# Mutating a nanobody against a fungal NTF2-domain protein

The binder covered a surface of strands and adjoining loops, mixing acidic side chains with aromatic and aliphatic patches, on a nuclear transport factor 2 domain-containing protein from Agaricineae.

Target (possibly one domain): MPTRTRQLTSADIGKAKAWVQEMYRMADSNDVRMVPTFIDDNAVLYLSGSQSLTGRLALERLFQWEYGACARINHIIRDISAGQIYVELWVTYQFKNGLQQSFKYVATWHKSPEDQRASRVDLEGDFSQVFQELTTVAGPPPL

Starting nanobody: DVQLQASGGGSVQAGGSLRLSCVASQNIPSTSTRGWYRQVPGSQRERVALIRSERTNYAGSVEGRFTISRDNAKNSIYLQMNNLKPEDSAVYYCRAFKGDFYWGQGTQVTVSS

Backbone model:
């Protein structure tokens, strides 16, 4: 994870915020095409703890599984810090079995200003209850 | 709940230095984000610096002058503030995430010209 490669301009910061907003808007539409739009072919997703998932196709399968189990996912962006793309979120999952789960988490997206897609995302939060309910509705995750 | 206690504020002449400390009441893993924010009365709190693992993030207005660091054994983060300017005067707050977001109570920094 680079600590700092060059000083960001105001335009760079604005573009990073717009990128985050558009990515979550598309994700909240249950549109798995957000993956090839915003995520590199070889990107890595790190979940809290030691779990990780590598590659755009693996991430597409994971998100297809997630979207298939949910009536709605709604991300509320609470803060964006653009020097490193750091996003504070409140998320609500509405599962197809009628249950609902809300929680807070942090996503750190690794994307240089020149790139259109991220090479890594780190998630900090407790996803265990969401994964349990997704598994109940849609079967085991495609990991 | 996590309790955060910030300290080390004070008054200093422009060009001077201060070091802020923030101790947490619980262990916070190095993989969890912590940071410093500041607030001038009447304004929103603004990010000053963040640290997660070995990565740091700074607001442009403090880059090159401020350094965030961590001592996991003491459950602490620090902010070394050099070449202070009057516009750095604010209440400085530490923030941490551990399942929820937590704020410290803040420490006043006053920089006189």
């Amino acid at each position: 994870m680079p600590t700092r490669t060059r000083q960001l301009t105001s335009a760079d910061i604005g573009k990073a915020k717009a990128w985050v907003q558009e990515m979550y808007r598309m994700a909240d539409s249950n549109d798995v095409r957000m993956v090839p739009t915003f995520i590199d072919d070889n990107a890595v997703l790190y979940l809290s703890g030691s779990q990780s998932l590598t590659g755009r196709l693996a991430l597409e399968r994971l998100f297809q599984w997630e979207y298939g189990a949910c009536a709605r996912i709604n991300h509320i962006i609470r803060d964006i810090s653009a020097g490193q793309i750091y996003v504070e979120l409140w998320v609500t999952y509405q599962f197809k079995n009628g249950l609902q789960q809300s929680f807070k988490y942090v996503a750190t997206w690794h994307k240089s200003p020149e790139d259109q897609r991220a090479s890594r995302v780190d998630l900090e939060g407790d996803f265990s209850q969401v994964f349990q309910e997704l598994t109940t509705v849609a079967g085991p995750p495609p990991l | 709940d996590v309790q955060l206690q910030a300290s080390g504020g004070g008054s200093v002449q422009a060009g001077g230095s201060l070091r802020l400390s923030c101790v947490a009441s619980q262990n916070i893993p190095s993989t969890s984000t912590r940071g410093w924010y500041r607030q001038v009365p009447g304004s929103q709190r603004e990010r000053v610096a963040l640290i997660r693992s070995e990565r740091t993030n700074y607001a442009g207005s403090v880059e090159g002058r401020f350094t965030i660091s961590r001592d996991n054994a003491k459950n602490s983060i620090y902010l070394q503030m050099n070449n202070l300017k009057p516009e750095d005067s604010a209440v400085y707050y530490c923030r941490a995430f551990k399942g929820d977001f937590y704020w410290g109570q803040g420490t006043q920094v006053t920089v006189s010209s």

Nothing was measured in the lab: all structures and outcomes were computed. Numbering is sequential along each chain, not an antibody scheme. Mutations are always the binder's, each step building on the best design so far.

## Step 1: F97I

CDR3 Phe97 lay against the target's Lys104, Tyr105, Val106, Glu124 and Gly125. With F97I, predicted binding worsened sharply. No reliable pose emerged, suggesting this arrangement needed the broad ring.

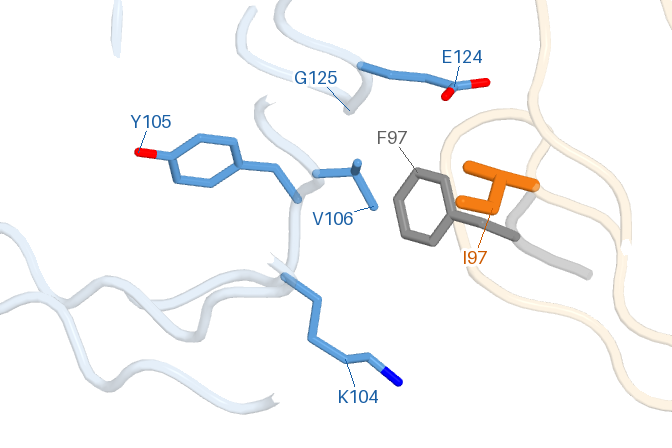
F97I by target Lys104, Val106 and Glu124, with the old side chain gray, the new orange and the target blue. Throughout, dashed lines are the polar contacts of just the one model drawn; only those that persist from model to model count as bonds in the text.

## Step 2: R55D+F97I

F97I was paired with a mutation of CDR2 Arg55, which touched the target's His110 near the like-charged Arg120. This binder was expected to bind more avidly than the best design so far, and was kept.

The pose shifted. Asp55 hydrogen-bonded to target Gln84, and Ile97 touched Val106. Binder Arg47, Asn57 and Arg95 gained polar contacts with Asp79, Ser81 and Tyr86 respectively, while binder Asp100 left Lys104 and Thr33 left Tyr86. Only R55D distinguished this from step 1, so relieving repulsion plausibly opened a pose that tolerated isoleucine.

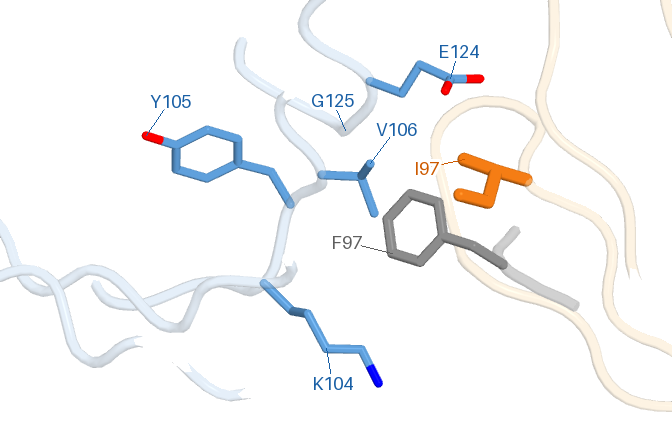
F97I by target Lys104, Val106 and Glu124.

## Step 3: E54G+N57D

In CDR2, Glu54 had no stable contact and Asn57 hydrogen-bonded to the target's Ser81. This variant was modelled as binding far more weakly. It had no dependable pose; glycine may have loosened the loop, or the relocated charge fitted badly.

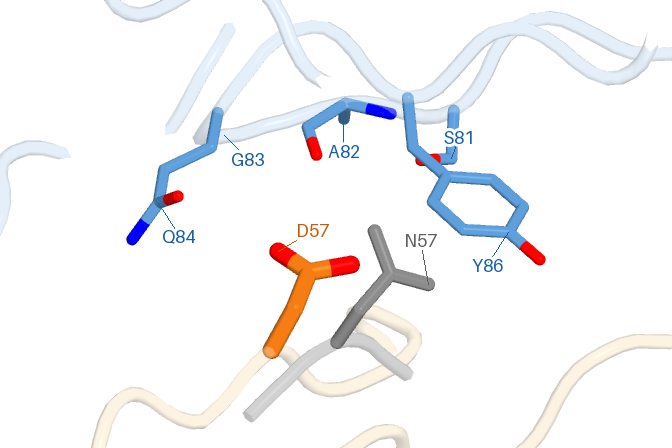
N57D by target Ser81, Gln84 and Tyr86.

## Step 4: L50F

CDR2 Leu50 rested on the target's Tyr86. Predicted binding by L50F trailed that of the best design so far. Phe50 still touched Tyr86, so the contacts did not explain the loss, though the ring may have been too bulky.

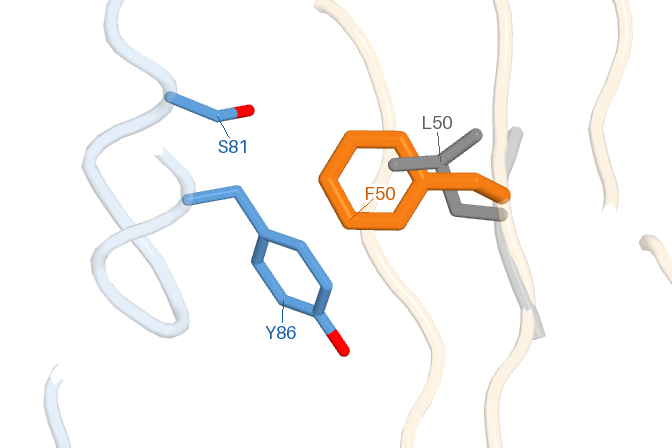
L50F by target Ser81 and Tyr86.

## Step 5: N57S

Serine replaced Asn57, the partner of target Ser81. Computed binding worsened. Ser57 kept that hydrogen bond and binder Thr33 regained Tyr86, leaving no obvious cause.

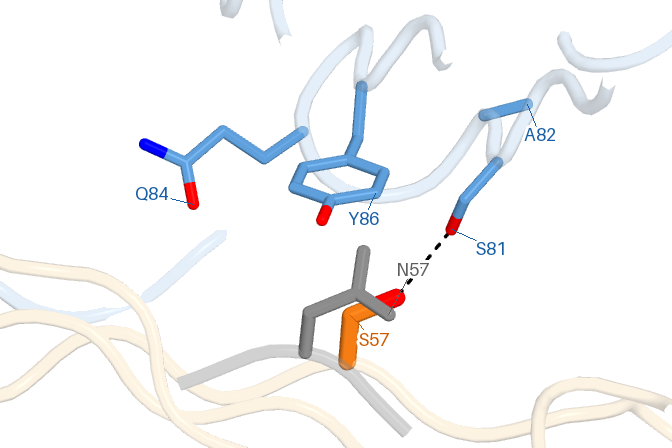
N57S by target Ser81 and Tyr86.

## Step 6: N57D

Aspartate alone now replaced Asn57 beside target Ser81. The binder was expected to bind less avidly. Yet Asp57 bonded to Ser81 and the Gln84 backbone, and binder Arg47 also reached Ser81. Negative charge may have been costly on this acidic face. The milder loss suggested E54G had contributed in step 3.

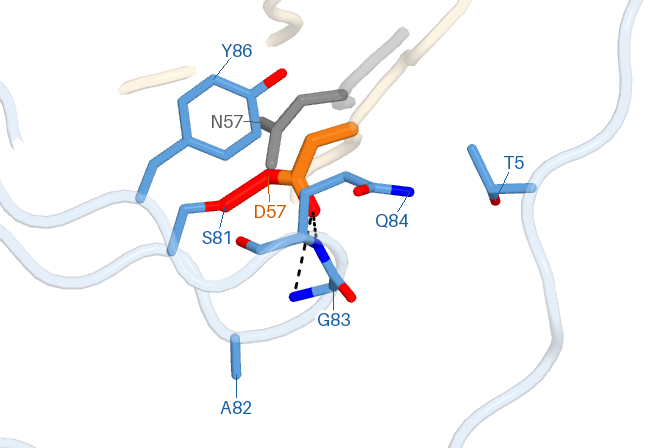
N57D by target Ser81, Gln84 and Tyr86.

## Step 7: L50E+F101L

Leu50 touched the target's Tyr86, while CDR3 Phe101 covered its Lys104, Tyr105 and Val106. Modelled binding was much weaker. No credible pose remained; either charging a hydrophobic contact or losing the ring could have been responsible.

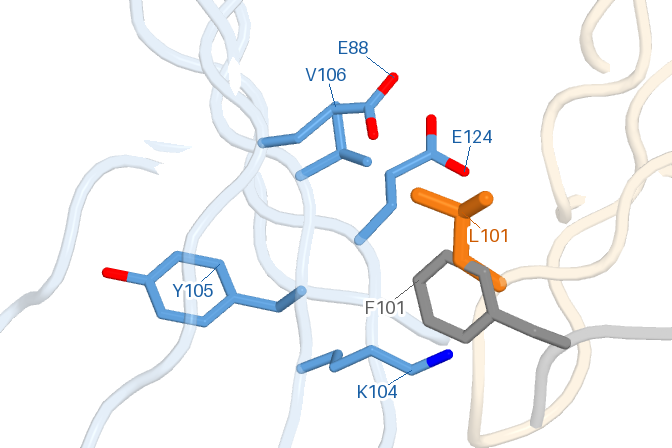
F101L by target Lys104, Tyr105 and Val106.

## Step 8: G99S+F101D

CDR3 Gly99 bonded backbone to backbone with the target's Asp126, and Phe101 covered Lys104 through Val106. Predicted binding fell far behind the best design so far. The pose was uncertain. Aspartate probably made a poor substitute for the ring, and serine may have strained the loop.

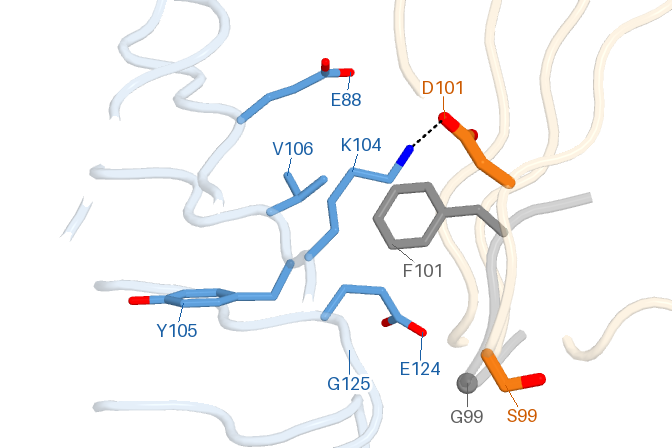
G99S+F101D by target Lys104, Val106 and Gly125.

## Step 9: T33S+R52K

CDR1 Thr33 hydrogen-bonded to target Glu124. CDR2 Arg52 bonded to the target's Thr108 and His110 and formed a salt bridge with Asp122, near Arg120. Computed binding worsened greatly, with no trustworthy pose. Both swaps were conservative, but threonine's methyl may have helped orient its hydroxyl.

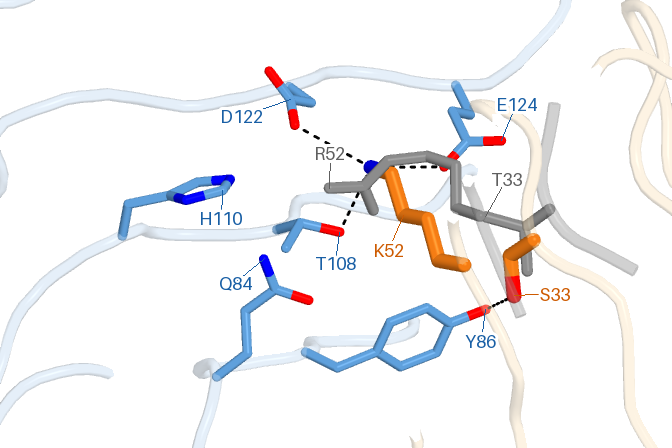
T33S+R52K by target Thr108, Asp122 and Glu124.

## Step 10: S32K+G99H

CDR1 Ser32 grazed the target's Glu124, and Gly99 held its Asp126 backbone. The variant was expected to bind far less avidly. It found no convincing pose, perhaps because one or both larger side chains lacked room.

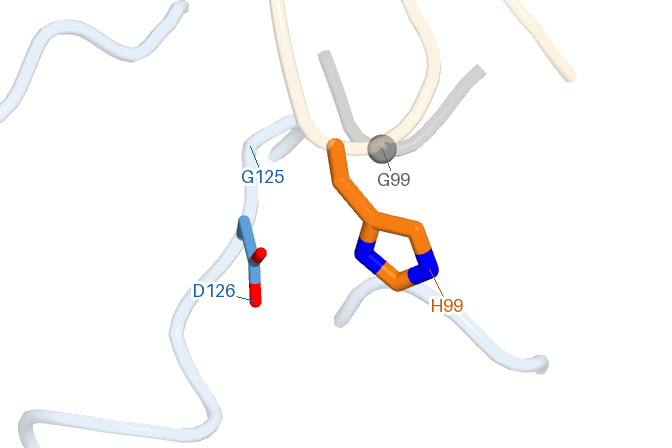
G99H, overlaid on the earlier pose, by target Gly125 and Asp126.

## Step 11: N57T+R95F

Asn57 bonded to target Ser81, while CDR3 Arg95 hydrogen-bonded to the target's Tyr86 and paired with Glu88. Modelled binding was much weaker, and the pose unresolved. Phenylalanine could supply neither of arginine's interactions, though N57T may also have hurt.

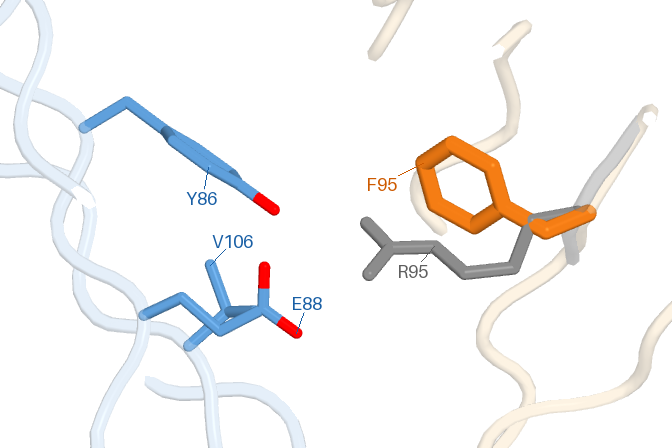
R95F, overlaid on the earlier pose, by target Tyr86 and Glu88.

## Step 12: R95K+I97W

Arg95 linked the target's Tyr86 and Glu88, and Ile97 touched its Val106. Predicted binding trailed the best design so far by a wide margin.

Lys95 kept Glu88 but lost Tyr86, while Trp97 spread across Lys104, Tyr105, Val106 and Glu124. Binder Asp100 recovered Lys104, but Arg47 lost Asp79 and Asn57 lost Ser81. The pair seemed to pull the binder back toward its starting arrangement.

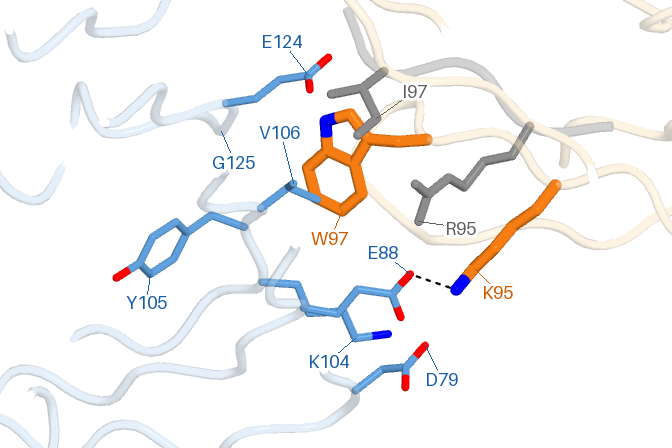
R95K+I97W by target Glu88, Val106 and Glu124.

## Step 13: T33N+R95G

Thr33 held the target's Glu124, and Arg95 its Tyr86 and Glu88. Computed binding worsened steeply. No reliable pose survived, plausibly because two polar anchors were disturbed together.

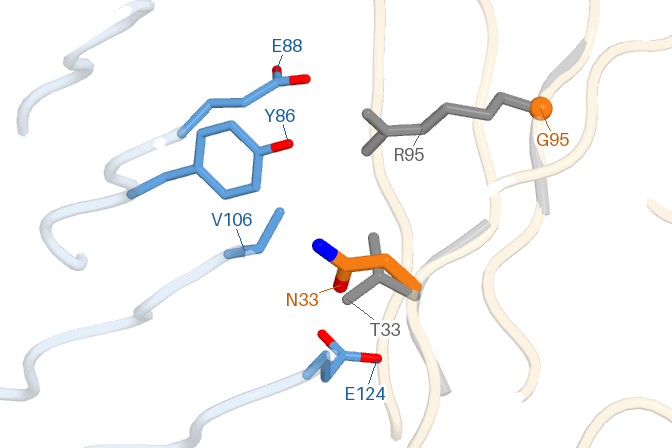
T33N+R95G, overlaid on the earlier pose, by target Tyr86, Glu88 and Glu124.

## Step 14: N57R

Arginine replaced Asn57 at its hydrogen bond with target Ser81. This binder was expected to bind more avidly, and became the best design so far.

Arg57 kept Ser81, bonded to the backbones of Ala82 and Gln84, and lay against Tyr86. Its length and hydrogen-bond donors probably suited this loop, and its positive charge the acidic face, in ways serine and aspartate could not.

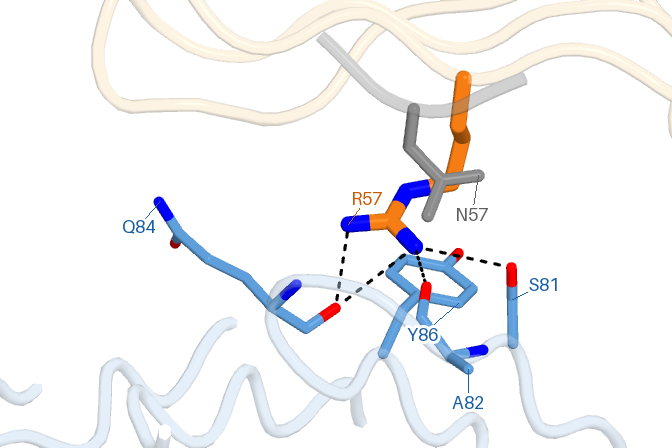
N57R by target Ser81, Ala82, Gln84 and Tyr86.

## Step 15: R57V+G99W

Arg57 engaged the target's Ser81, Ala82, Gln84 and Tyr86, and Gly99 its Asp126. Modelled binding was far weaker, without a settled pose. Valine could not reproduce arginine's hydrogen bonds, and tryptophan may have crowded CDR3.

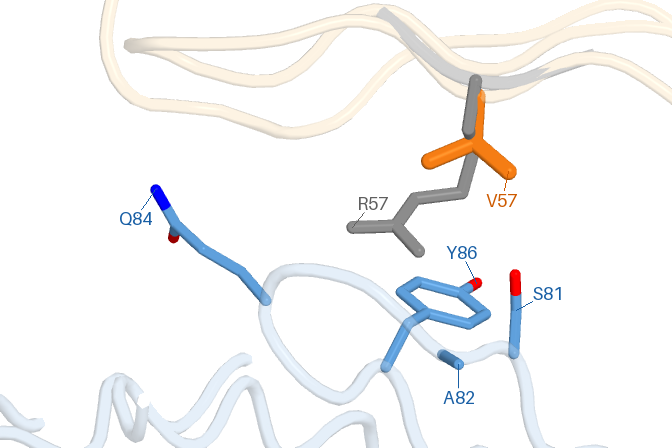
R57V, overlaid on the earlier pose, by target Ser81, Gln84 and Tyr86.

## Step 16: R52K+D100K

Arg52 now paired with the target's Asp122 and Glu124, still near Arg120, while CDR3 Asp100 had no lasting contact. Predicted binding surpassed that of the best design so far, and both mutations were kept.

Lys52 retained the Asp122 salt bridge and touched Thr108, no longer close to Arg120. Lys100 only brushed Asp126, and binder Arg57 gained the Ser81 backbone. Less repulsion or better overall charge may have helped, but neither mutation was isolated. Tolerance of Lys52 cast suspicion on T33S in step 9, although the background differed.

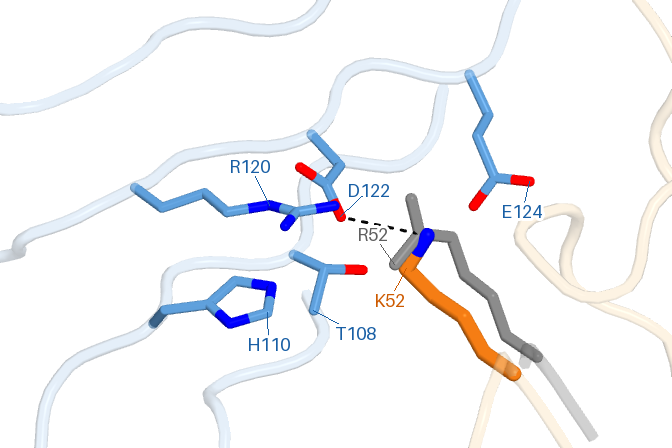
R52K by target Thr108, Arg120 and Asp122.

## The final design

The best design carried R52K+R55D+N57R+F97I+D100K. It was predicted to bind far better than the start, with a confidently modelled interface.

Final sequence: DVQLQASGGGSVQAGGSLRLSCVASQNIPSTSTRGWYRQVPGSQRERVALIKSEDTRYAGSVEGRFTISRDNAKNSIYLQMNNLKPEDSAVYYCRAIKGKFYWGQGTQVTVSS

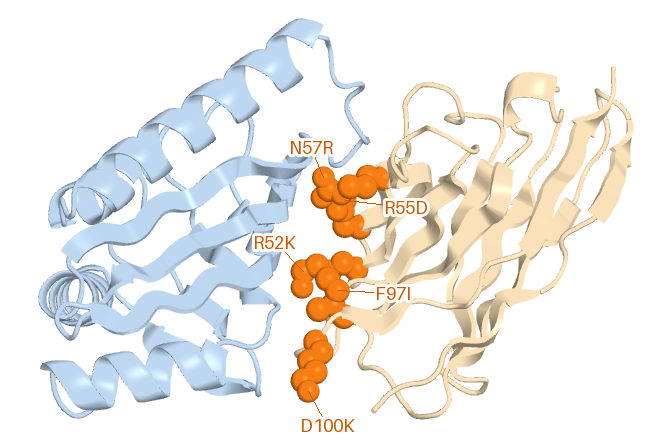
The final complex, target pale blue and binder pale orange, with mutated side chains as orange spheres.

## What this target wants

The predictions favored positive binder side chains facing the target's acids: Arg47 at Asp79, Lys52 at Asp122, and Arg95 at Glu88 and Tyr86. Position 57 did best with a long hydrogen-bond donor, arginine, reaching Ser81 and the neighboring backbone. Hydrophobic contact came from Leu50 on Tyr86, Ile97 on Val106, and the Phe101 ring over Lys104 through Val106, though Ile97 was favored only alongside Asp55. Thr33 at Glu124 and Gly99 at Asp126 completed the interface.

The predictions disfavored a ring at binder position 50, serine or aspartate at 57, and probably arginine at 55, near the target's Arg120. Every variant altering Thr33, Arg95, Gly99 or Phe101 fared far worse, but each carried two mutations, so those positions looked worth preserving without being individually shown essential.